# An antibody Fv against a bacterial dodecin domain-containing protein

The starting design was an antibody Fv whose loops lay across the strands and helix of a bacterial dodecin domain-containing protein. All structures and outcomes here were computed, not measured.

Target: MSIAKVIEVIAEGDSLEGAVEAAVRDTGRTVREIKQVYVEGIQALVEDNRVVKYRINAKVTFVVE

Starting design: VH: QVQLVQSGAEVKKPGASVKVSCKASGYTFTKYLIHWVRQAPGQGLEWMGRILTNNFNIKYAPRLQDRVTMTRDTSTSTVYMELSSLRSEDTAVYYCARQYALTISSLFKEIYWGQGTTVTVSS VL: DVVMTQSPLSLPVTLGQPASISCKSSQSLDLGEDDTLLNWFQQRPGQSPRRLIYKASNRDSGVPDRFSGSGSGTDFTLKISRVEAEDVGVYYCMQILNLTWTFGQGTRLEIK

Computed backbone of the complex, before any changes:
């Protein structure tokens, strides 16, 4: 029986797209059949008045057989 | 060496607030969650919440969310836990503990604990 | 909310004999086949907790091989093959789903 599960992760990247891709890539090392990512929050990390990183709170939905 | 050093013991009256500090050294401070866990005398461990970043990556235990505030000072590598409206049942040892935040695979990295801070709430 | 239930809560053991502690969770702690979000901690009297086991069955660095963990899904066991005097303390299972922690009630191990 397939069950949808949701796990909360924190991920970073050099861009917003990169942070989302990092969340998917990291979660995909542990689970299969990732279906969606809901981004709950976005933080830009700033050094010397420049954005150097994006950090996200995300909920990753996947299917477990 | 990774170290978490907590502030000293506190004695408080009911209705007051307490603010416990946890100073981190020996690692990159900004990538680790700090959890707070308390233990009343003779009782088990109770998770209070955790923080990575002020006003963003914070979660509190539902039972305590109305009274607990966690903040972080990156310049001093220190996390604070403040508990308000103290009651006698808040008498406990309060621990901070470190967990890596940024990958599922890293959830299993070593967890380091502070030495504990005794808070006594008495009339 | 994940509920963690340990048994027994009190465990008197004769020195040199085995000990076994059970932990049950209200929902599966498995992520895929190989990663189970279950830790075991030891707390000696007057000390901070110390992790013994991660991923339900992996010993942490410096943990003696007399400690072992097993189980998956919702049912987990910590075993000590031969109890030593230094093993006195309270043992907790803990889940780490969604970057939150829930502890079991604790099992007090004592030498009788």
């Amino acid at each position: 029986m397939s069950i949808a599960k949701v796990i909360e992760v924190i991920a970073e990247g050099d861009s917003l797209e990169g942070a989302v891709e990092a969340a998917v890539r990291d979660t995909g090392r542990t689970v299969r059949e990732i279906k969606q990512v809901y981004v709950e929050g976005i933080q830009a990390l700033v050094e010397d008045n420049r954005v150097v990183k994006y950090r996200i709170n995300a909920k990753v939905t996947f299917v477990v057989e | 060496q990774v170290q978490l050093v907590q502030s000293g013991a506190e004695v408080k009256k009911p209705g007051a607030s307490v603010k416990v500090s946890c100073k981190a050294s020996g690692y990159t401070f900004t990538k680790y969650l700090i959890h707070w866990v308390r233990q009343a005398p003779g009782q088990g461990l109770e998770w209070m919440g955790r923080i990575l970043t002020n006003n963003f990556n914070i979660k509190y235990a539902p039972r305590l969310q109305d009274r607990v505030t966690m903040t972080r000072d990156t310049s001093t590598s220190t996390v604070y836990m403040e508990l308000s409206s103290l009651r006698s049942e808040d008498t406990a040892v309060y621990y901070c503990a470190r967990q890596y935040a940024l990958t599922i695979s890293s959830l299993f990295k070593e967890i380091y604990w502070g030495q504990g801070t005794t808070v006594t709430v008495s009339s | 909310d994940v509920v963690m239930t340990q048994s027994p809560l009190s465990l008197p053991v004769t020195l040199g004999q085995p000990a076994s502690i059970s932990c049950k969770s209200s929902q599966s702690l498995d992520l895929g086949e190989d990663d189970t979000l279950l830790n075991w901690f030891q707390q000696r009297p007057g000390q901070s907790p110390r992790r013994l086991i991660y991923k339900a069955s992996n010993r942490d660095s410096g943990v003696p091989d007399r400690f072992s963990g097993s189980g998956s899904g919702t049912d987990f066991t910590l075993k000590i093959s031969r109890v030593e005097a230094e093993d006195v303390g309270v043992y907790y299972c803990m889940q780490i789903l969604n970057l939150t922690w829930t502890f079991g009630q604790g099992t007090r191990l004592e030498i009788k």

Numbering is sequential along each chain and follows no antibody scheme. Heavy-chain CDR-H2 sat on the target's strands around Ile10, Gln43 and Arg55, while CDR-H3 reached from target Ile10 to the helix at Asp26, Thr27 and Thr30. The light chain met the target around Lys5, Glu8 and Thr30. Each round was built on the best design so far, called the template, and compared with it.

## The strand face and the neighbouring helix

Round 1 made heavy-chain p.Thr53Asp/p.Ile104Leu. The threonine had touched target Gln43 and hydrogen-bonded to Arg55. The isoleucine had nestled among target Ile7, Val9, Thr27 and Thr30, with a backbone hydrogen bond to Asp26. Predicted affinity increased over the starting design, and this variant became the template. The aspartate formed a salt bridge with target Arg55, and heavy-chain Lys31 gained one with target Glu12, while the leucine lost target Val9 and Asp26. Charge pairing may explain the gain, though neither substitution was tested alone.

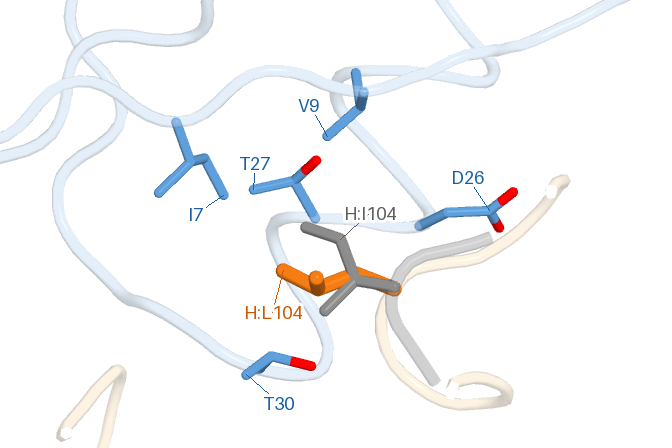
Heavy-chain p.Ile104Leu, with the old side chain gray, the new one orange, and target Ile7, Val9, Asp26, Thr27 and Thr30 blue. Here and below, any dashes link polar atoms that lie close in one sampled model; the discussion ignores those that don't recur across predictions.

Round 2 tried heavy-chain p.Leu102Met, where the leucine had rested against target Ile10 and Glu12. With methionine in place, modelled binding stayed about level, and the template was kept. The new side chain touched the same residues, suggesting an even trade between similarly sized hydrophobic groups.

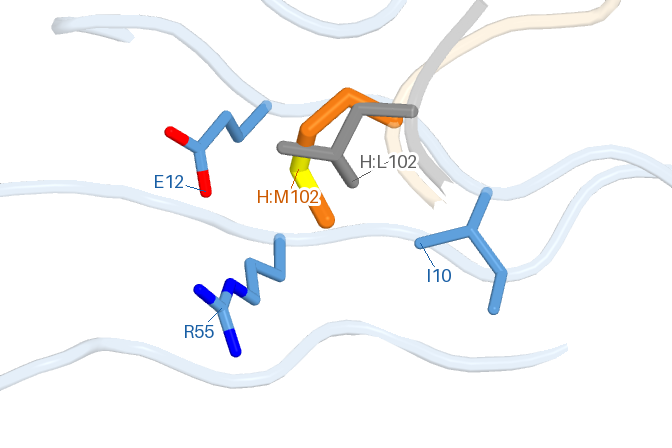
Heavy-chain p.Leu102Met beside target Ile10, Glu12 and Arg55.

Round 3 combined heavy-chain p.Thr30Pro/p.Asp53Glu/p.Phe56Tyr with light-chain p.Leu97Val. The threonine backbone and the aspartate had held target Arg55, the phenylalanine had covered target Gly41, Ile42, Gln43 and Asn57, and the leucine had grazed target Ile7. The variant was expected to bind more weakly than the template. Proline kept the backbone bond and tyrosine hydrogen-bonded to the target Gly41 backbone, but the ring left target Ile42 and Asn57. The salt bridges to target Arg55 and Glu12 also disappeared, plausibly adding to the cost.

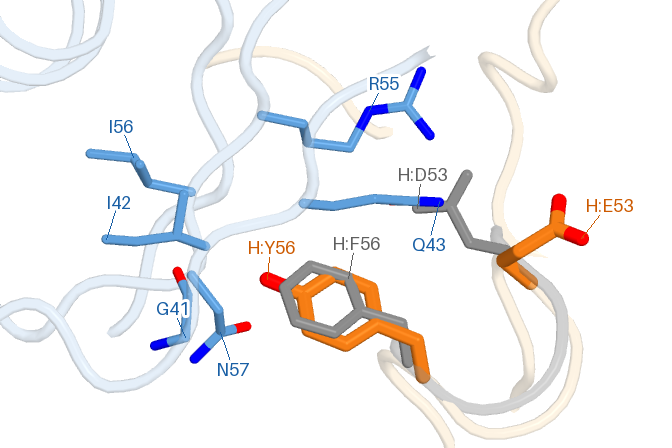
Heavy-chain p.Asp53Glu/p.Phe56Tyr near target Gly41, Gln43, Arg55 and Asn57.

Round 4 made heavy-chain p.Lys59His, replacing a lysine paired with target Glu8. Computed binding went down. Histidine, shorter and mostly uncharged, found no lasting contact, which suggests that the salt bridge mattered.

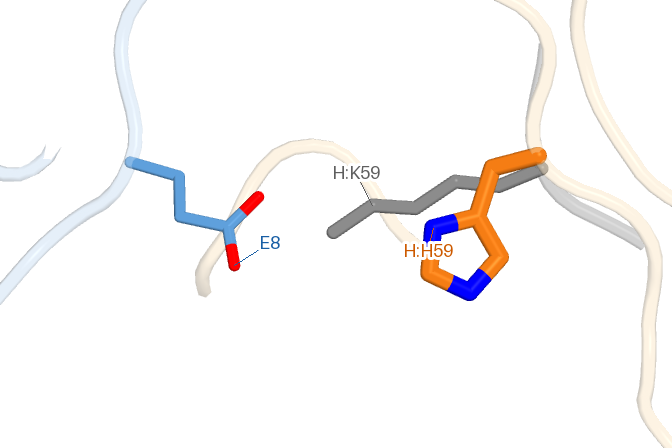
Heavy-chain p.Lys59His with target Glu8.

Round 5 paired heavy-chain p.Asp53Ser with light-chain p.Thr100His. The aspartate had engaged target Gln43 and Arg55, whereas the threonine had no consistent partner. Predicted affinity decreased relative to the template. Neither new residue held onto the target, and the salt bridges to target Arg55 and Glu12 were lost. A new one between heavy-chain Arg50 and target Glu8 apparently did not compensate.

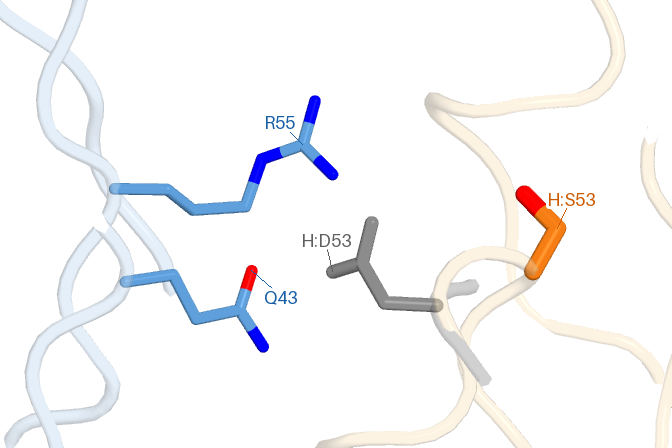
Heavy-chain p.Asp53Ser with target Gln43 and Arg55.

Round 6 made heavy-chain p.Asp53Ile/p.Phe56Ser, changing the acid paired with target Arg55 and the ring over target Gly41 to Gln43. With both in place, modelled binding fell sharply. The complex could not be placed reliably, so the loss of charge pairing and aromatic packing is only a possible explanation.

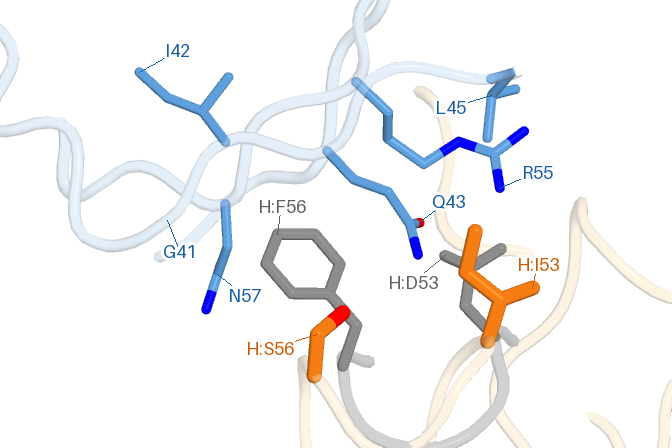
Heavy-chain p.Asp53Ile/p.Phe56Ser with target Gly41, Ile42, Gln43 and Arg55.

## Around target Ile10 and Arg55

Round 7 tried heavy-chain p.Leu102Phe, again at the leucine lying on target Ile10 and Glu12. The variant was predicted to bind more strongly than the template and replaced it. The ring kept those contacts and added target Ala11 and Arg55, although heavy-chain Arg72 now sat near that like-charged arginine. A broad, flat side chain probably covered this patch more fully than leucine or methionine could.

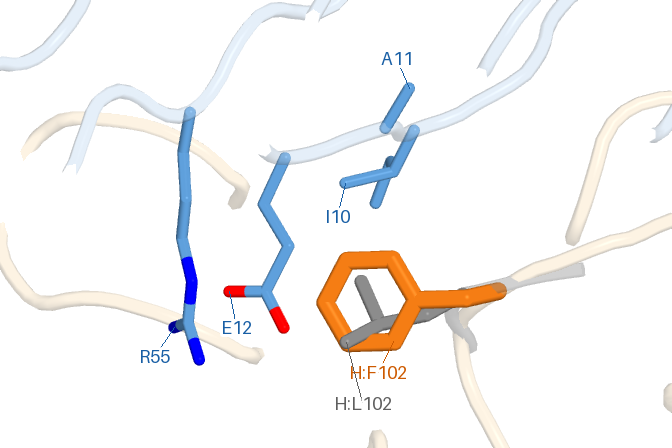
Heavy-chain p.Leu102Phe beside target Ile10, Ala11, Glu12 and Arg55.

Round 8 combined heavy-chain p.Thr30Asp/p.Asn57Gly/p.Ser105Glu with light-chain p.Gly32Ser. The threonine backbone had bonded to target Arg55, and the asparagine had touched target Ile10 and hydrogen-bonded to target Asn57. The original serine and glycine had only brushed the area around target Thr30. Computed binding went up, and all four substitutions entered the template.

Heavy-chain Asp30 kept the backbone bond and took over the salt bridge to target Arg55 from heavy-chain Asp53, which now hydrogen-bonded to target Gln43. Heavy-chain Leu104 gained a backbone bond to target Asp26, while the other new residues made only glancing contact. The rearranged polar network may have helped, but no single substitution can be credited.

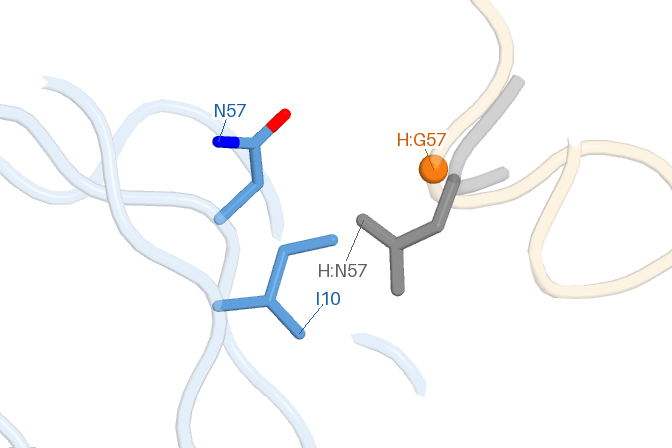
Heavy-chain p.Asn57Gly with target Ile10 and Asn57.

Round 9 made heavy-chain p.Phe56Tyr alone. The phenylalanine by then lay against target Ile42, Gln43, Arg55, Ile56 and Asn57. Predicted affinity decreased greatly against the template. Yet tyrosine kept that packing and added hydrogen bonds to the target backbone, so the contacts do not explain the result. One possibility is that stripping water from the hydroxyl cost more than those bonds returned.

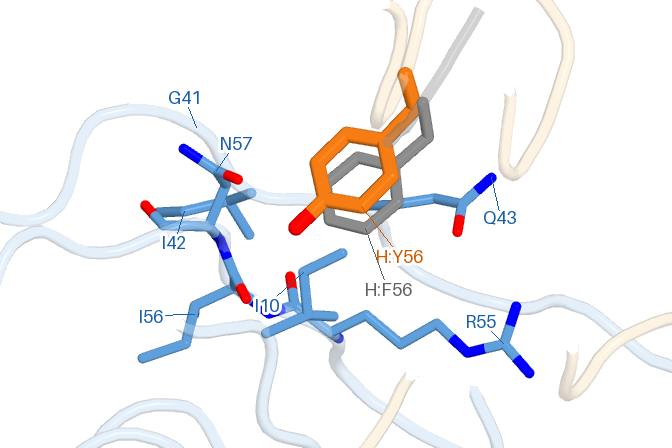
Heavy-chain p.Phe56Tyr among target Ile42, Gln43, Arg55, Ile56 and Asn57.

Round 10 made heavy-chain p.Asp53Leu/p.Asn54Leu/p.Phe56Val/p.Thr103Tyr. The first three residues had met target Gln43 through a hydrogen bond, a faint touch and ring packing respectively, and the threonine had leaned on target Asp26. With these in place, modelled binding fell steeply. Tyrosine touched target Ala11, Ala22 and Asp26 and bonded to the backbone of target Ile10 and Glu12. However, the altered CDR-H2 residues only skimmed the surface and heavy-chain Lys59 lost its salt bridge, which probably outweighed those gains.

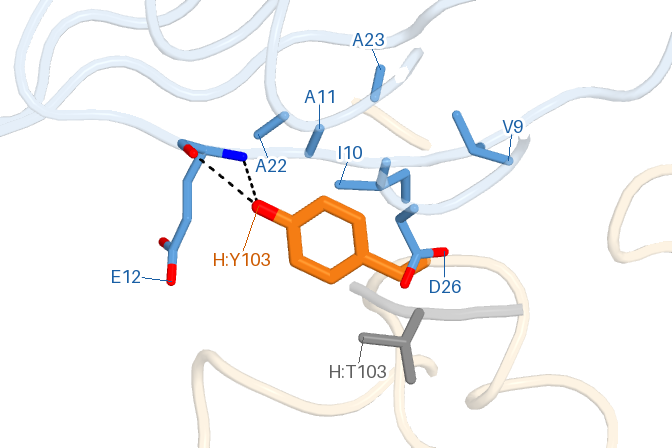
Heavy-chain p.Thr103Tyr near target Ile10, Ala11, Glu12, Ala22 and Asp26.

Round 11 tried heavy-chain p.Ala101Ile, where the alanine had just reached target Ile10. The variant was expected to bind more weakly than the template. Isoleucine packed against that same residue, so the contacts offer no clear cause. Its branched bulk may have strained the loop.

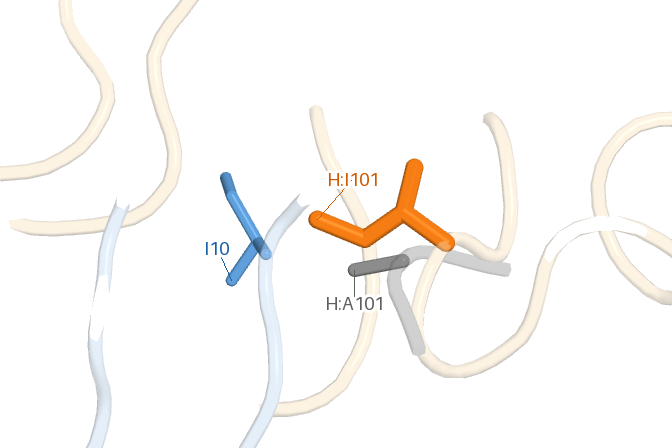
Heavy-chain p.Ala101Ile with target Ile10.

## From target Glu8 across to the helix

Round 12 combined heavy-chain p.Lys31Asp/p.Gly57Asp/p.Glu105Asp with light-chain p.Leu99Ile. The lysine had paired with target Glu12, the glycine had grazed target Ile10, the glutamate had brushed target Arg29 and Thr30, and the leucine had covered target Val9 and Ile10. Computed binding went down. Isoleucine kept the packing, and new salt bridges formed to target Arg55 and Arg29, though heavy-chain Asp30 lost its own. Heavy-chain Asp31 and Asp57 now faced target Glu12 and Glu8 respectively, making repulsion a likely contributor.

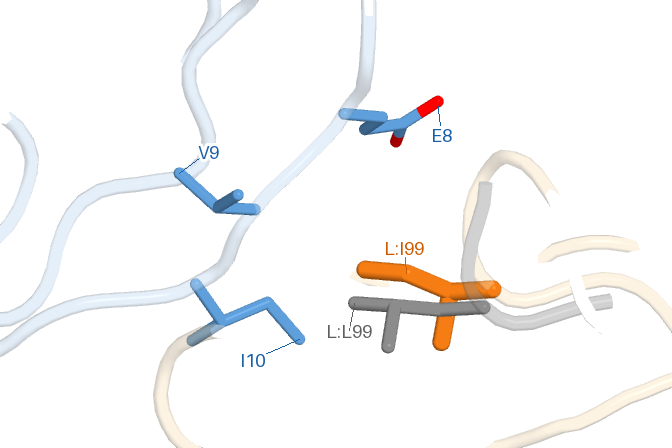
Light-chain p.Leu99Ile beside target Glu8, Val9 and Ile10.

Round 13 paired heavy-chain p.Ala101Val with light-chain p.Leu99Lys. The alanine had scarcely met target Ile10, while the leucine had lain on target Val9 and Ile10. Predicted affinity decreased relative to the template. Valine packed against target Ile10, but lysine merely brushed target Glu8. Lost hydrophobic contact, another branched residue at heavy-chain position 101, or both could have been responsible.

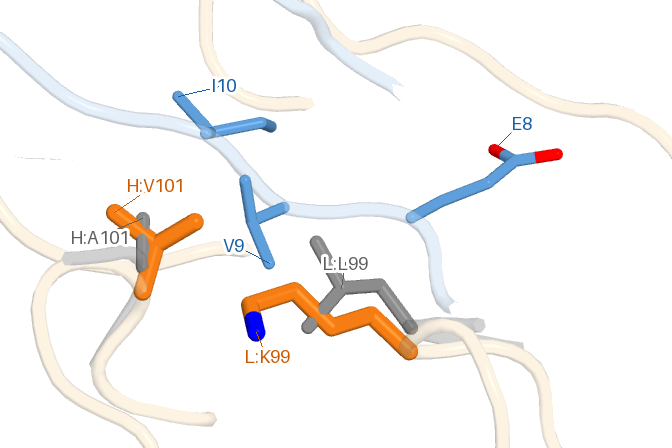
Heavy-chain p.Ala101Val and light-chain p.Leu99Lys with target Glu8, Val9 and Ile10.

Round 14 made heavy-chain p.Asp30Thr/p.Leu104Ile, restoring two starting residues. The aspartate had paired with target Arg55, and the leucine had sat among target Ile7, Thr27 and Thr30. With both in place, modelled binding stayed about level, and the template was unchanged. Threonine kept only the backbone bond, while isoleucine traded packing on target Ile7 for Val9 and Asp26. Either both positions tolerated the exchange or the effects cancelled.

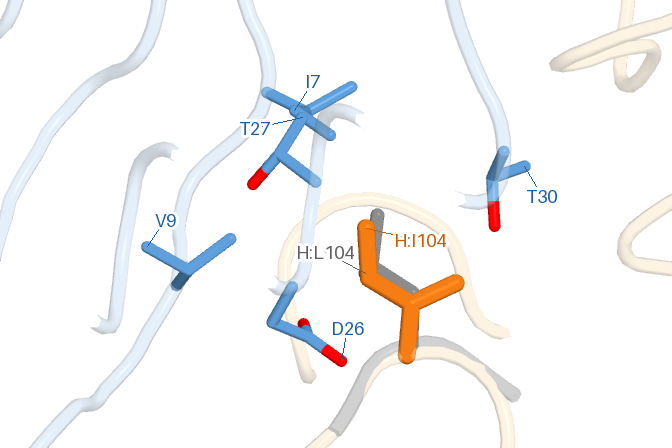
Heavy-chain p.Leu104Ile among target Ile7, Val9, Asp26, Thr27 and Thr30.

Round 15 made heavy-chain p.Asp53Ser/p.Gly57Ala/p.Phe102Leu/p.Leu104Ile. In that order, the old residues had bonded to target Gln43, grazed target Ile10, spanned target Ile10 to Glu12 plus Arg55, and lodged between target Ile7 and the helix. The variant was predicted to bind more weakly than the template. Serine, alanine and isoleucine largely preserved their predecessors' contacts, but the new leucine missed target Ala11 and Arg55, and heavy-chain Lys59 lost its salt bridge. Both losses plausibly counted, in line with rounds 7 and 4.

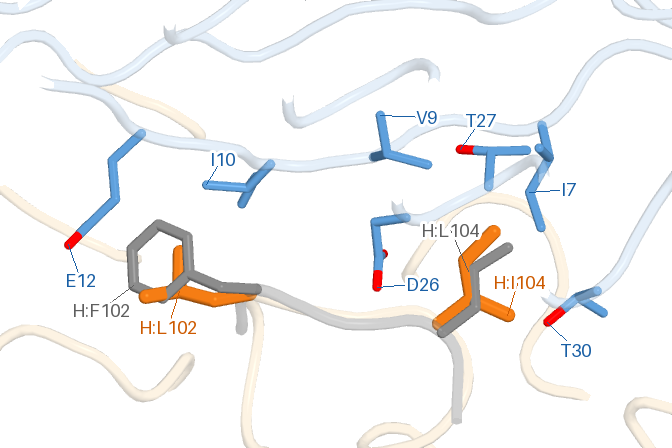
Heavy-chain p.Phe102Leu/p.Leu104Ile near target Ile7, Ile10, Glu12, Thr27 and Thr30.

Round 16 combined heavy-chain p.Lys31Trp/p.Asp53Ile/p.Leu104His with light-chain p.Leu97Asp. The lysine and aspartate had engaged target Glu12 and Gln43. The heavy-chain leucine had packed between target Ile7 and the helix, and the light-chain leucine had just reached target Ile7. Computed binding went far down, and no dependable arrangement emerged. Removing polar partners while putting polar groups near a hydrophobic patch may have been the cause.

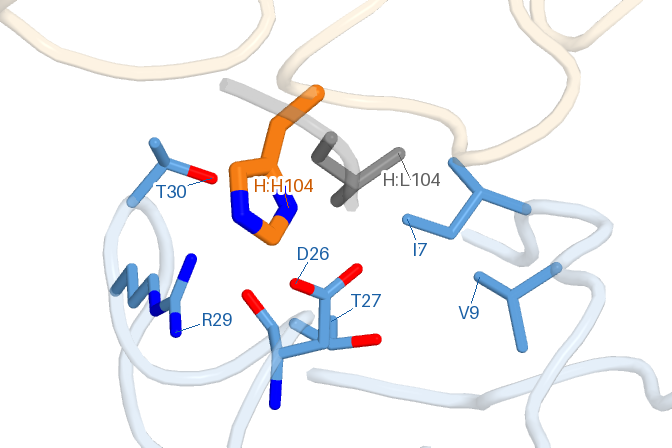
Heavy-chain p.Leu104His with target Ile7, Val9, Asp26, Thr27 and Thr30.

Round 17 combined heavy-chain p.Leu52Ser/p.Phe102Leu/p.Thr103Val with light-chain p.Leu97Tyr. The first two residues had both pressed on target Ile10 and Arg55, the threonine had met target Asp26, and the light-chain leucine had skimmed target Ile7. Predicted affinity decreased greatly compared with the template. The model was too uncertain to show new contacts, though thinner cover over target Ile10 and Arg55 is a plausible reason.

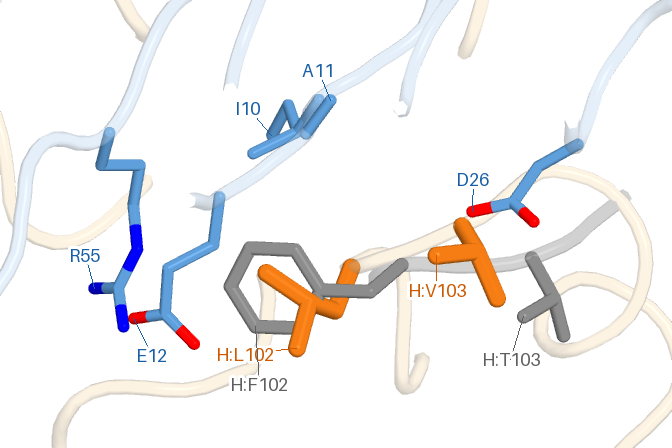
Heavy-chain p.Phe102Leu/p.Thr103Val with target Ile10, Glu12, Asp26 and Arg55.

## The whole interface

The best design was the template from round 8, carrying heavy-chain p.Thr30Asp/p.Thr53Asp/p.Asn57Gly/p.Leu102Phe/p.Ile104Leu/p.Ser105Glu and light-chain p.Gly32Ser. It was predicted to bind far better than the start, with moderate confidence in the modelled interface.

Final design: VH: QVQLVQSGAEVKKPGASVKVSCKASGYTFDKYLIHWVRQAPGQGLEWMGRILDNNFGIKYAPRLQDRVTMTRDTSTSTVYMELSSLRSEDTAVYYCARQYAFTLESLFKEIYWGQGTTVTVSS VL: DVVMTQSPLSLPVTLGQPASISCKSSQSLDLSEDDTLLNWFQQRPGQSPRRLIYKASNRDSGVPDRFSGSGSGTDFTLKISRVEAEDVGVYYCMQILNLTWTFGQGTRLEIK

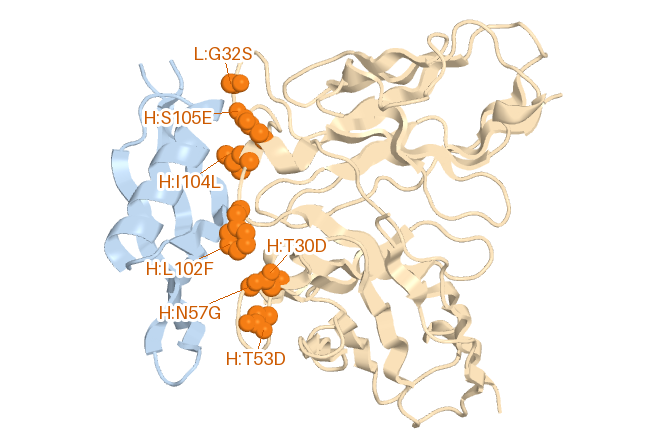
The final complex, with the target pale blue, the binder pale orange and side chains that differ from the start as orange spheres.

The predictions favored hydrophobic cover on the target's strands. The clearest evidence was for phenylalanine at heavy-chain position 102, over target Ile10 and Arg55, and at heavy-chain position 56, over target Ile42 and Gln43. Leucine at heavy-chain position 52 and light-chain position 99 completed the cover, though these were changed only alongside other residues. Either leucine or isoleucine appeared to suit heavy-chain position 104 beside the helix.

Around that patch, the predictions favored matching polar partners, most clearly heavy-chain Lys59 opposite target Glu8. With less direct support, they favored heavy-chain Lys31 opposite target Glu12, and aspartate at heavy-chain position 53, optionally also 30, near target Gln43 and Arg55. They disfavored tyrosine at heavy-chain position 56 and branched replacements for heavy-chain Ala101. Combinations that shrank the hydrophobic cover or placed acids beside target Glu8 and Glu12 were also predicted to bind more weakly.